The surface this nanobody covers is part helix and part loop, with hydrophobic side chains set among glycines and polar residues. It belongs to a peptidoglycan-binding domain-containing protein from Streptomyces. Every structure and outcome here comes from a computer model, and none has been tested in the laboratory.

Target: MARSESVYDLVAMNLGLDTYEAGNVQQWLMRYWRYAGPLNGVLGPDSWMAFQGCLKARWSYTGAINGEVRSDTVSALQRMLAARRGYTGPIDGVPGTATQAAFKRFASGDGPTAADC

Starting nanobody: QVQLVETGGGLVQAGGSLRLSCAASGNISSMKVLGWFRQAPGKQRELVAAILNDGSTNYADSVKGRFTISRDNTKGSVYLQMNSLKPEDTAVYYCAASTTYVFLPESSYWGRGTQVTVSS

Structure prediction before any mutation:
């Protein structure tokens, strides 16, 4: 039986990260947060579930570990980025331009570290 | 339930411009992000541009400075202005909307697509 390769399975928005930056995040999630999916530079539901685990452990995320990037996931991400990567915008649960810029700083250069979560 | 219909595609010479429109049936004000994707033959579908509910935007590097996403909340419409078109921009372009801040299969609605062909 041929597997379904719907075009809809290939796309998840990385909150502004390019494929290299998203790959760095996935490697970090694999190393520290039990991510077991592909290192493909696309932050899919499994990547976001692992990330939600980190945000729940240290950044006061109280929502479900479900891979859905709603306002509560974004607020926790913003708290981390404010503490760790110079995010100066509001903790408003909306991943606007400033949030995406800080997320790119998190994902680029030497990448995420064990201390970030 | 939201339905999305793209218009404005067609054949254009390199260096030219097109404006794609996406009409939404129903209220898209509850959507967290709206966007345009494209798929060229033999390639994976890729994000071209996204606009969040606060008006902030994101663009693929290959189109920055040439393409502009916008929305009209009163009409429930999303637009993609494409300038300085290149043959590499040839693809089917899809309008998309998501109930979360990322485009996942279970949270997203898609149009049927409109063909854009850029001749050299």
């Amino acid at each position: 039986m041929a597997r379904s390769e719907s075009v809809y399975d290939l796309v998840a928005m990385n909150l502004g990260l390019d494929t290299y930056e998203a790959g760095n995040v996935q490697q970090w999630l694999m190393r520290y947060w039990r991510y077991a999916g592909p290192l493909n530079g696309v932050l899919g539901p499994d990547s976001w579930m692992a990330f939600q685990g980190c945000l729940k452990a240290r950044w006061s995320y109280t929502g479900a570990i479900n891979g859905e990037v709603r306002s509560d996931t974004v607020s926790a991400l913003q708290r981390m980025l404010a503490a760790r990567r110079g995010y100066t915008g509001p903790i408003d649960g909306v991943p606007g331009t400033a949030t995406q810029a800080a997320f790119k700083r998190f994902a680029s250069g030497d990448g995420p570290t064990a201390a970030d979560c | 339930q939201v339905q999305l219909v793209e218009t404005g595609g067609g054949l254009v010479q390199a260096g030219g411009s097109l404006r794609l429109s996406c009409a939404a049936s129903g209220n898209i004000s509850s959507m967290k992000v709206l966007g345009w994707f494209r798929q060229a033959p033999g390639k994976q579908r890729e994000l071209v541009a996204a606009i969040l509910n606060d008006g902030s935007t994101n663009y693929a590097d290959s189109v920055k400075g040439r393409f502009t996403i916008s929305r009209d909340n009163t009409k429930g419409s999303v637009y993609l202005q494409m300038n300085s078109l290149k043959p590499e921009d040839t693809a089917v372009y899809y309008c998309a909307a998501s109930t979360t801040y990322v485009f996942l299969p279970e949270s997203s609605y898609w149009g049927r697509g409109t063909q854009v062909t850029v001749s050299s």

Numbering runs sequentially along each chain, without an antibody scheme. Swaps are always in the nanobody, and each mutant is compared with the template, the best design so far.

Problem: In CDR2, Leu52 rests on the target's Pro95, while Thr57 has no steady partner. What do Leu52Glu and Thr57Leu do?

Solution: Predicted affinity decreases, and the template stays. The model cannot place the mutant reliably. A charge may suit the nonpolar proline ring poorly, though either swap could be responsible.

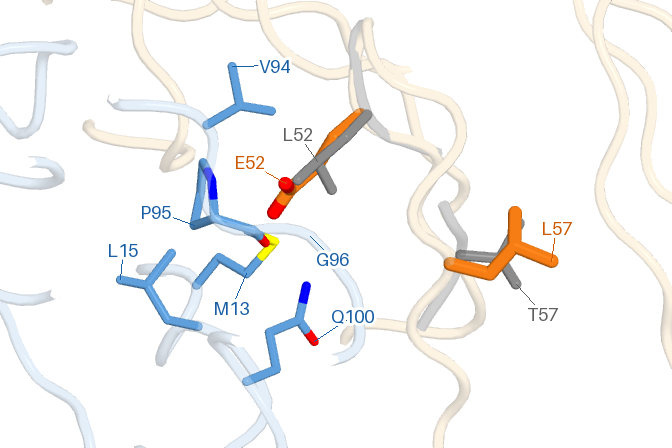
Leu52Glu and Thr57Leu, overlaid on the template's pose near target Pro95, with old side chains gray, new ones orange and target residues blue. Here and below, any dashes link polar atoms that lie close in one sampled model; only those that persist from model to model count as bonds in the text.

Problem: In CDR3, Thr100 touches target Arg70. Tyr101 hydrogen-bonds backbone to backbone with target Val69 and contacts Val69, Arg70, Val74 and Pro95. How do Thr100Val and Tyr101Trp fare?

Solution: This mutant is superior by the score and becomes the template. Val100 still touches Arg70. Trp101 keeps the tyrosine's contacts, reaches target Val94, and hydrogen-bonds to Ser71 and the Gly93 backbone. The larger ring plausibly fills this patch better, but its share of the gain is uncertain.

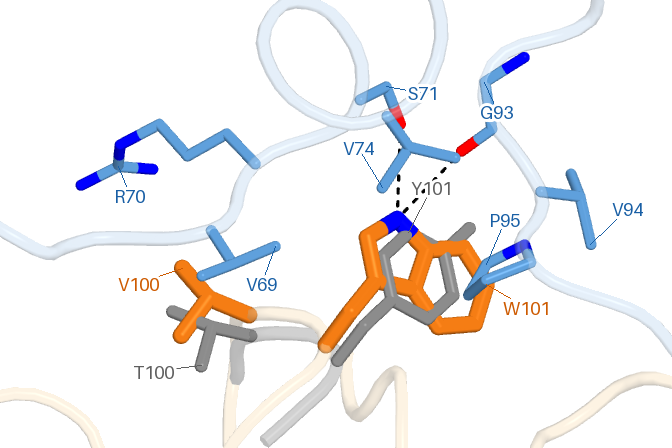
Tyr101Trp and Thr100Val beside target Val69, Arg70, Gly93 and Val94.

Problem: In CDR2, Ser56 lies against target Gly96, and Asn58 hydrogen-bonds to target Gln100. What follows from Ser56Ala with Asn58Gly?

Solution: Predicted affinity decreases sharply, and no dependable binding position emerges. Both swaps remove polar groups, and glycine has no side chain to offer Gln100, which may explain the loss.

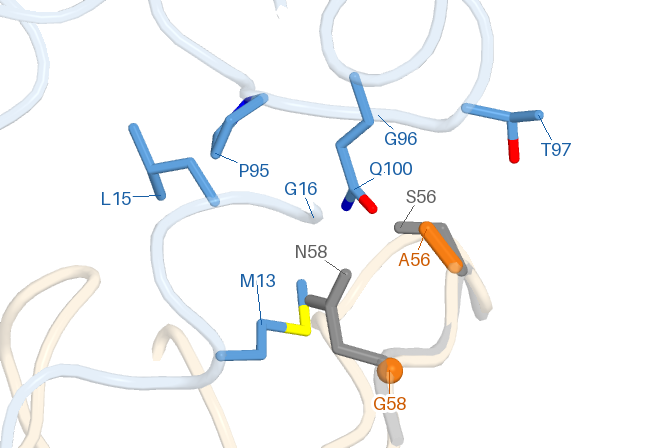
Asn58Gly and Ser56Ala near target Gly96 and Gln100.

Problem: Trp101 spans the target's Val69 and Pro95 loops, while nearby Phe103 only grazes target Val11, Ala12 and Met13. How do Trp101Tyr and Phe103Tyr compare?

Solution: The mutant is inferior by the score. Tyr101 keeps the backbone bond but loses Arg70, Val94 and the bonds to Ser71 and Gly93. Tyr103 makes only faint contact. Either the smaller ring at 101 or the added hydroxyl at 103 could be the cost.

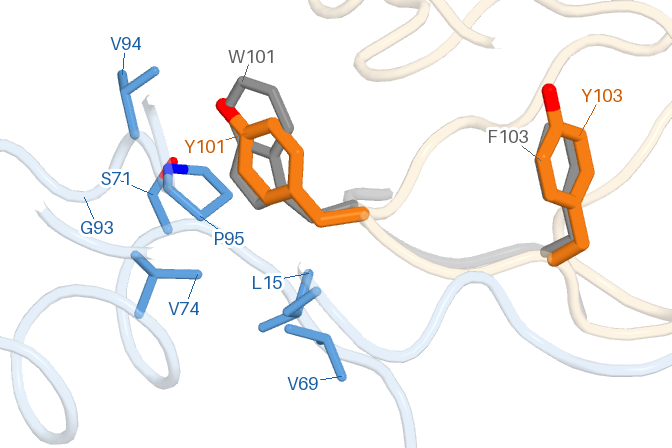
Trp101Tyr and Phe103Tyr, with target Val69, Val74 and Pro95.

Problem: Val102, in CDR3, sits against target Val69. What happens with Val102Asn?

Solution: Predicted affinity increases greatly, giving a new template. Asn102 contacts target Met13 and Val69 and hydrogen-bonds to the backbone of Gly67 and Val69. Its amide probably satisfies backbone groups that valine's side chain cannot. Elsewhere, nanobody Asn58 gains a bond to the target's Gly16 backbone, while nanobody Val33 and Leu47 leave Met13 and Trp101 loses its Ser71 bond.

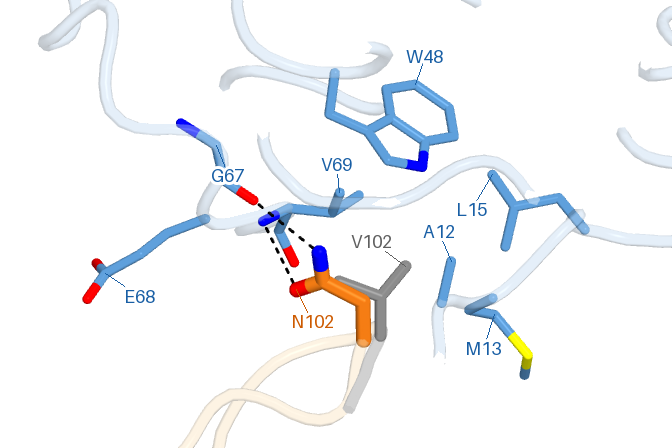
Val102Asn among target Met13, Gly67 and Val69.

Problem: Trp101 still bonds to the backbone of target Val69 and Gly93 and covers the hydrophobic patch around Pro95. What does Trp101Tyr do alone?

Solution: Predicted affinity is essentially unchanged, and tryptophan stays. Tyr101 gives up Arg70, Val94 and the Gly93 bond but holds Val69, Val74 and Pro95, and nanobody Phe103 gains target Val11. With Asn102 present, the contacts shared by both rings seem sufficient.

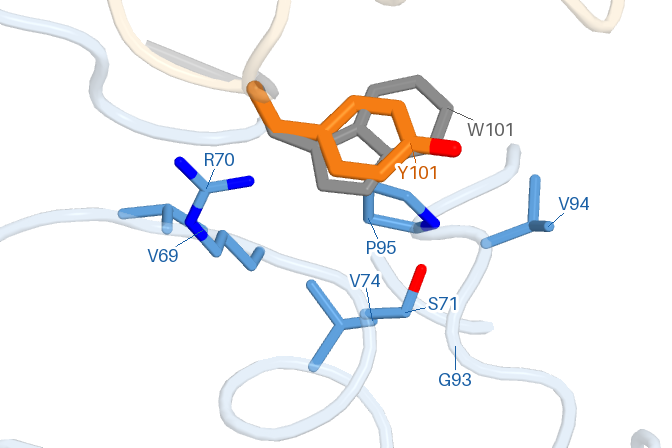
Trp101Tyr near target Val69, Val74, Val94 and Pro95.

Problem: Leu52 meets target Pro95, and Pro105 in CDR3 brushes target Val7. What is the effect of Leu52Trp with Pro105Phe?

Solution: By the score, this mutant is far inferior, and its placement is uncertain. Tryptophan may crowd Pro95, or losing the rigid proline may reshape CDR3.

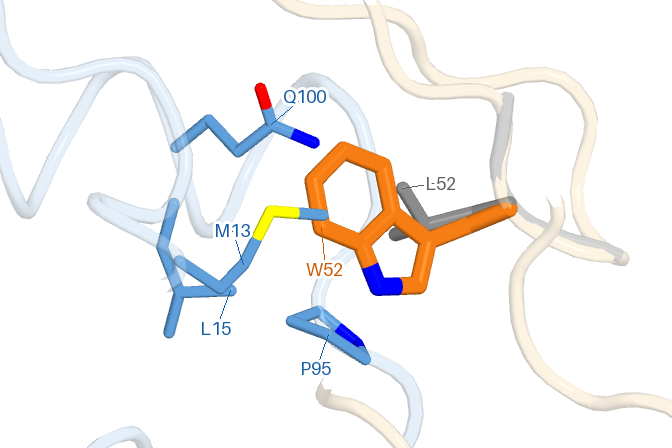
Leu52Trp, overlaid on the template's pose near target Met13 and Pro95.

Problem: Asn102 touches target Met13 and bonds to the Gly67 and Val69 backbone. How does Asn102Phe fare?

Solution: Predicted affinity decreases steeply, with no trustworthy complex. Phenylalanine lacks the amide and is much bulkier than asparagine or valine, so it probably both forfeits the bonds and overfills the site.

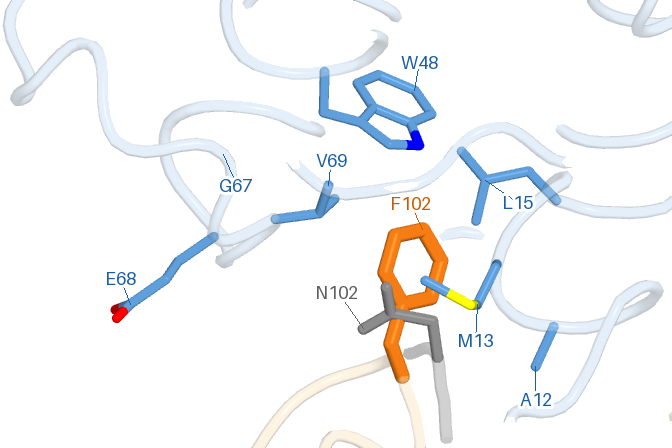
Asn102Phe beside target Met13, Gly67 and Val69.

Problem: In CDR3, Val100 touches target Arg70, and Leu104 lies on target Pro45 and Glu68. What comes of Val100Thr with Leu104Met?

Solution: Predicted affinity increases, and both swaps enter the template. The restored Thr100 keeps Arg70, while Met104 adds Gly67 to leucine's contacts, perhaps because its flexible chain follows the loop more closely. Nanobody Leu47 and Phe103 now meet target Met13 as Ala50 leaves it, and nanobody Lys64 no longer sits near the like-charged target Lys104. Neither swap can take sole credit.

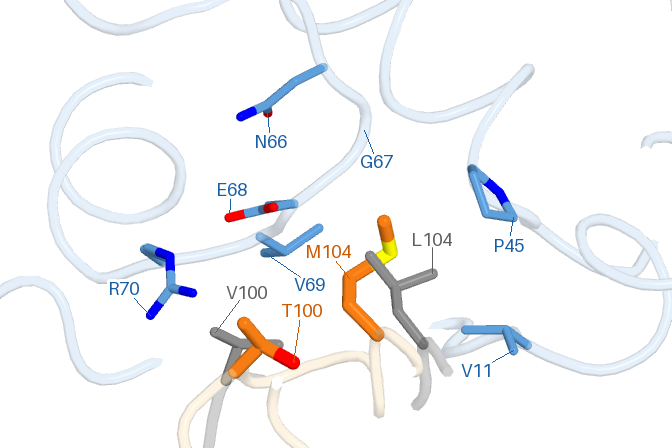
Leu104Met and Val100Thr near target Pro45, Gly67, Glu68 and Arg70.

Problem: Asn102 bonds to the target's Gly67 and Val69 backbone, and Met104 covers Pro45, Gly67 and Glu68. What about Asn102Phe with Met104Ile?

Solution: The mutant is far inferior by the score and cannot be positioned with confidence. Phe102 was already damaging alone, so little can be inferred about isoleucine.

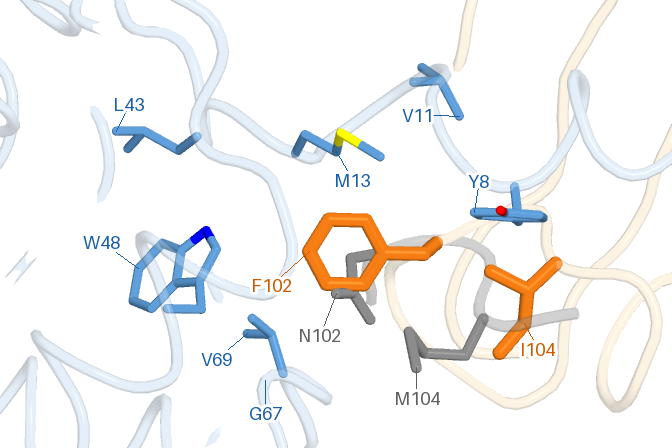
Asn102Phe and Met104Ile, with target Met13, Gly67 and Val69.

Problem: Asn58 now contacts target Met13 and Leu15 and bonds to Gln100 and the Leu15 and Gly16 backbone. Nanobody Thr100 touches target Arg70. What do Asn58Lys and Thr100Asp do?

Solution: Predicted affinity decreases greatly, leaving the binding mode unresolved. Aspartate could in principle pair with Arg70, but lysine is unlikely to reproduce the bonds of a short amide that both donates and accepts.

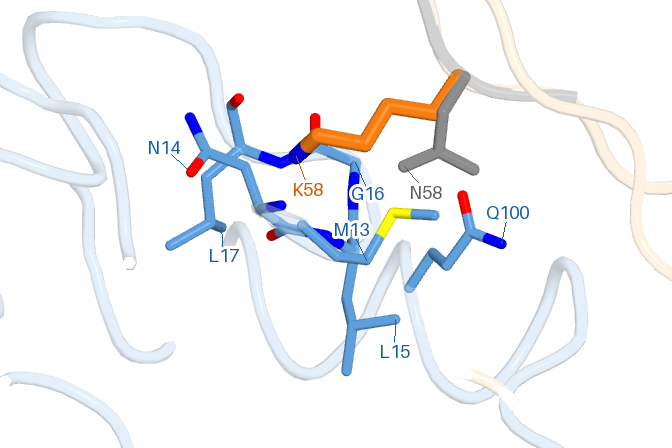
Asn58Lys, overlaid on the template's pose near target Leu15, Gly16 and Gln100.

Problem: Ser56 adjoins target Gly96, and Asn58 links target Leu15, Gly16 and Gln100. How do Ser56Arg and Asn58Tyr fare?

Solution: They make the mutant far inferior by the score, with no settled placement. Two large side chains may not fit where small ones approach the target backbone closely.

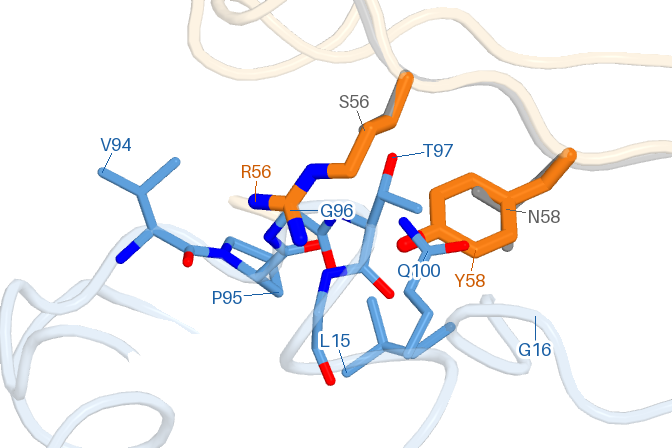
Asn58Tyr and Ser56Arg, overlaid on the template's pose near target Gly16, Gly96 and Gln100.

Problem: Phe103 rests on target Met13, and Met104 on target Pro45, Gly67 and Glu68. What follows from Phe103Leu with Met104Leu?

Solution: Predicted affinity decreases markedly. Leu103 leaves Met13 and just skims Ala12, and Leu104 loses Gly67. Nanobody Thr99 gains a backbone bond to target Arg70, but nanobody Leu47, Asn58 and Pro105 lose their links to Met13, Gly16 and Val11, respectively. The shorter side chains may seat the loop less snugly.

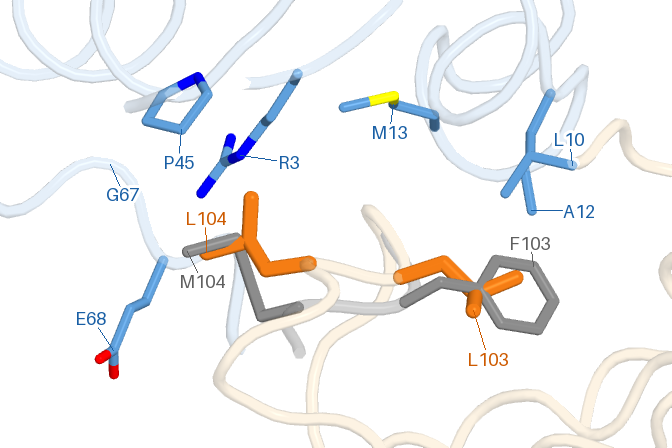
Met104Leu and Phe103Leu near target Ala12, Met13, Pro45 and Gly67.

Problem: Val33 in CDR1 grazes target Met13, and Thr99 in CDR3 grazes target Arg70. What do Val33Lys and Thr99Ile change?

Solution: The mutant is far inferior by the score and has no reliable docked position. Such faint contacts hardly explain this, although a charge beside hydrophobic Met13 could be costly.

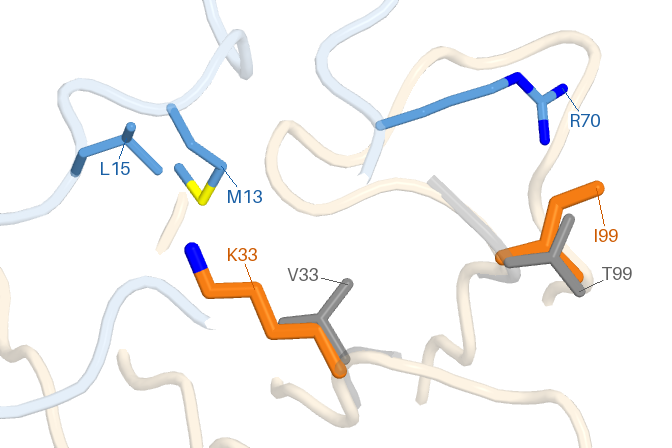
Val33Lys and Thr99Ile, with target Met13, Leu15 and Arg70.

Problem: Ser56 lies against target Gly96, and Ser107 in CDR3 lightly touches target Arg70. What is the effect of Ser56Arg with Ser107Arg?

Solution: Predicted affinity decreases sharply, and the model finds no convincing arrangement. Arg56 may be too bulky, and Arg107 may repel Arg70.

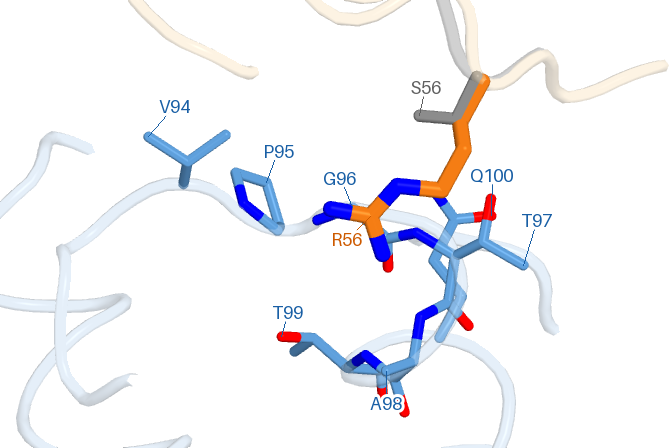
Ser56Arg, overlaid on the template's pose near target Pro95, Gly96 and Thr97.

Problem: Leu52 contacts target Pro95, and Phe103 contacts target Met13. How do Leu52Met and Phe103Met compare?

Solution: By the score, the mutant is far inferior. Both methionines keep those partners, yet nanobody Asn58 loses its Gly16 bond, Asn102 loses Met13 and Pro105 loses Val11. The original shapes may help position their neighbors.

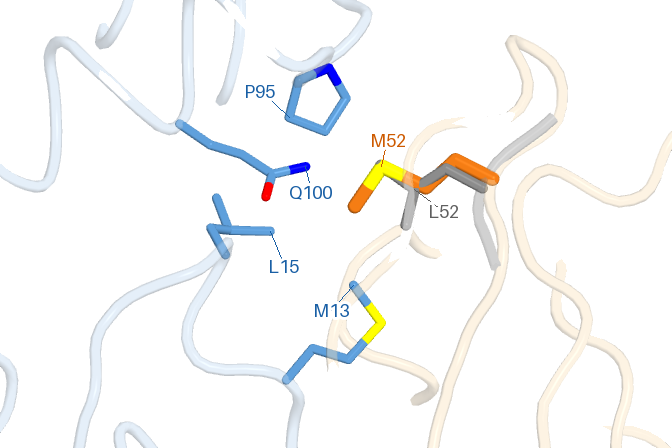
Leu52Met near target Met13, Leu15 and Pro95.

Problem: Thr99 makes only glancing contact with target Arg70. What does Thr99Phe do?

Solution: The two designs are about equal by the score, so the template stays. Phe99 is just as peripheral, which probably explains the tolerance, although nanobody Leu47 and Phe103 lose contact with target Met13.

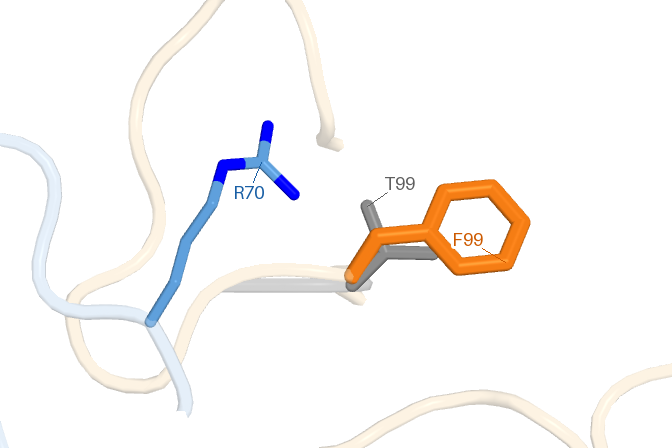
Thr99Phe beside target Arg70.

The best design overall carries Tyr101Trp, Val102Asn and Leu104Met. Its interface is modelled with confidence, and it is far superior to the start by the score.

Final nanobody: QVQLVETGGGLVQAGGSLRLSCAASGNISSMKVLGWFRQAPGKQRELVAAILNDGSTNYADSVKGRFTISRDNTKGSVYLQMNSLKPEDTAVYYCAASTTWNFMPESSYWGRGTQVTVSS

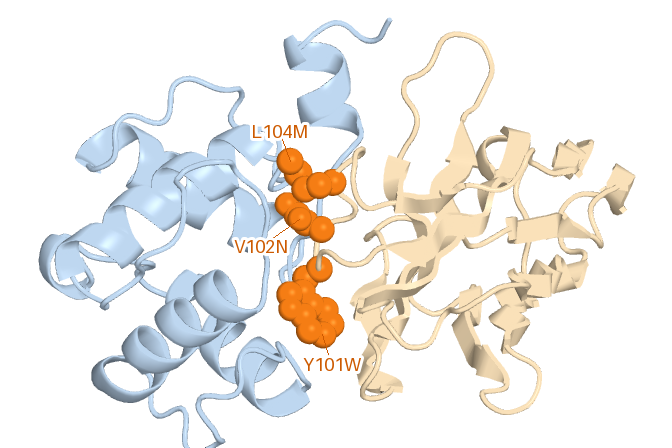
The final complex, with the target pale blue, the nanobody pale orange and side chains that differ from the start as orange spheres.

The predictions favor a CDR3 that combines backbone hydrogen bonds with hydrophobic contact. The clearest preference is asparagine at nanobody position 102, bonding to the target's Gly67 and Val69 backbone. Beside it, they favor an aromatic ring at 101 over target Val69, Val74 and Pro95, where tryptophan and tyrosine do about equally well once Asn102 is present. Evidence from paired swaps supports Phe103 against target Met13 and Met104 along target Pro45, Gly67 and Glu68.

In CDR2, the predictions favor keeping Leu52 on target Pro95, a small Ser56 against Gly96, and the Asn58 amide bonding to Leu15, Gly16 and Gln100, though none was varied alone. They argue against a bulky aromatic at 102 and, less certainly, against large or charged replacements at these CDR2 positions or giving up the ring at 103.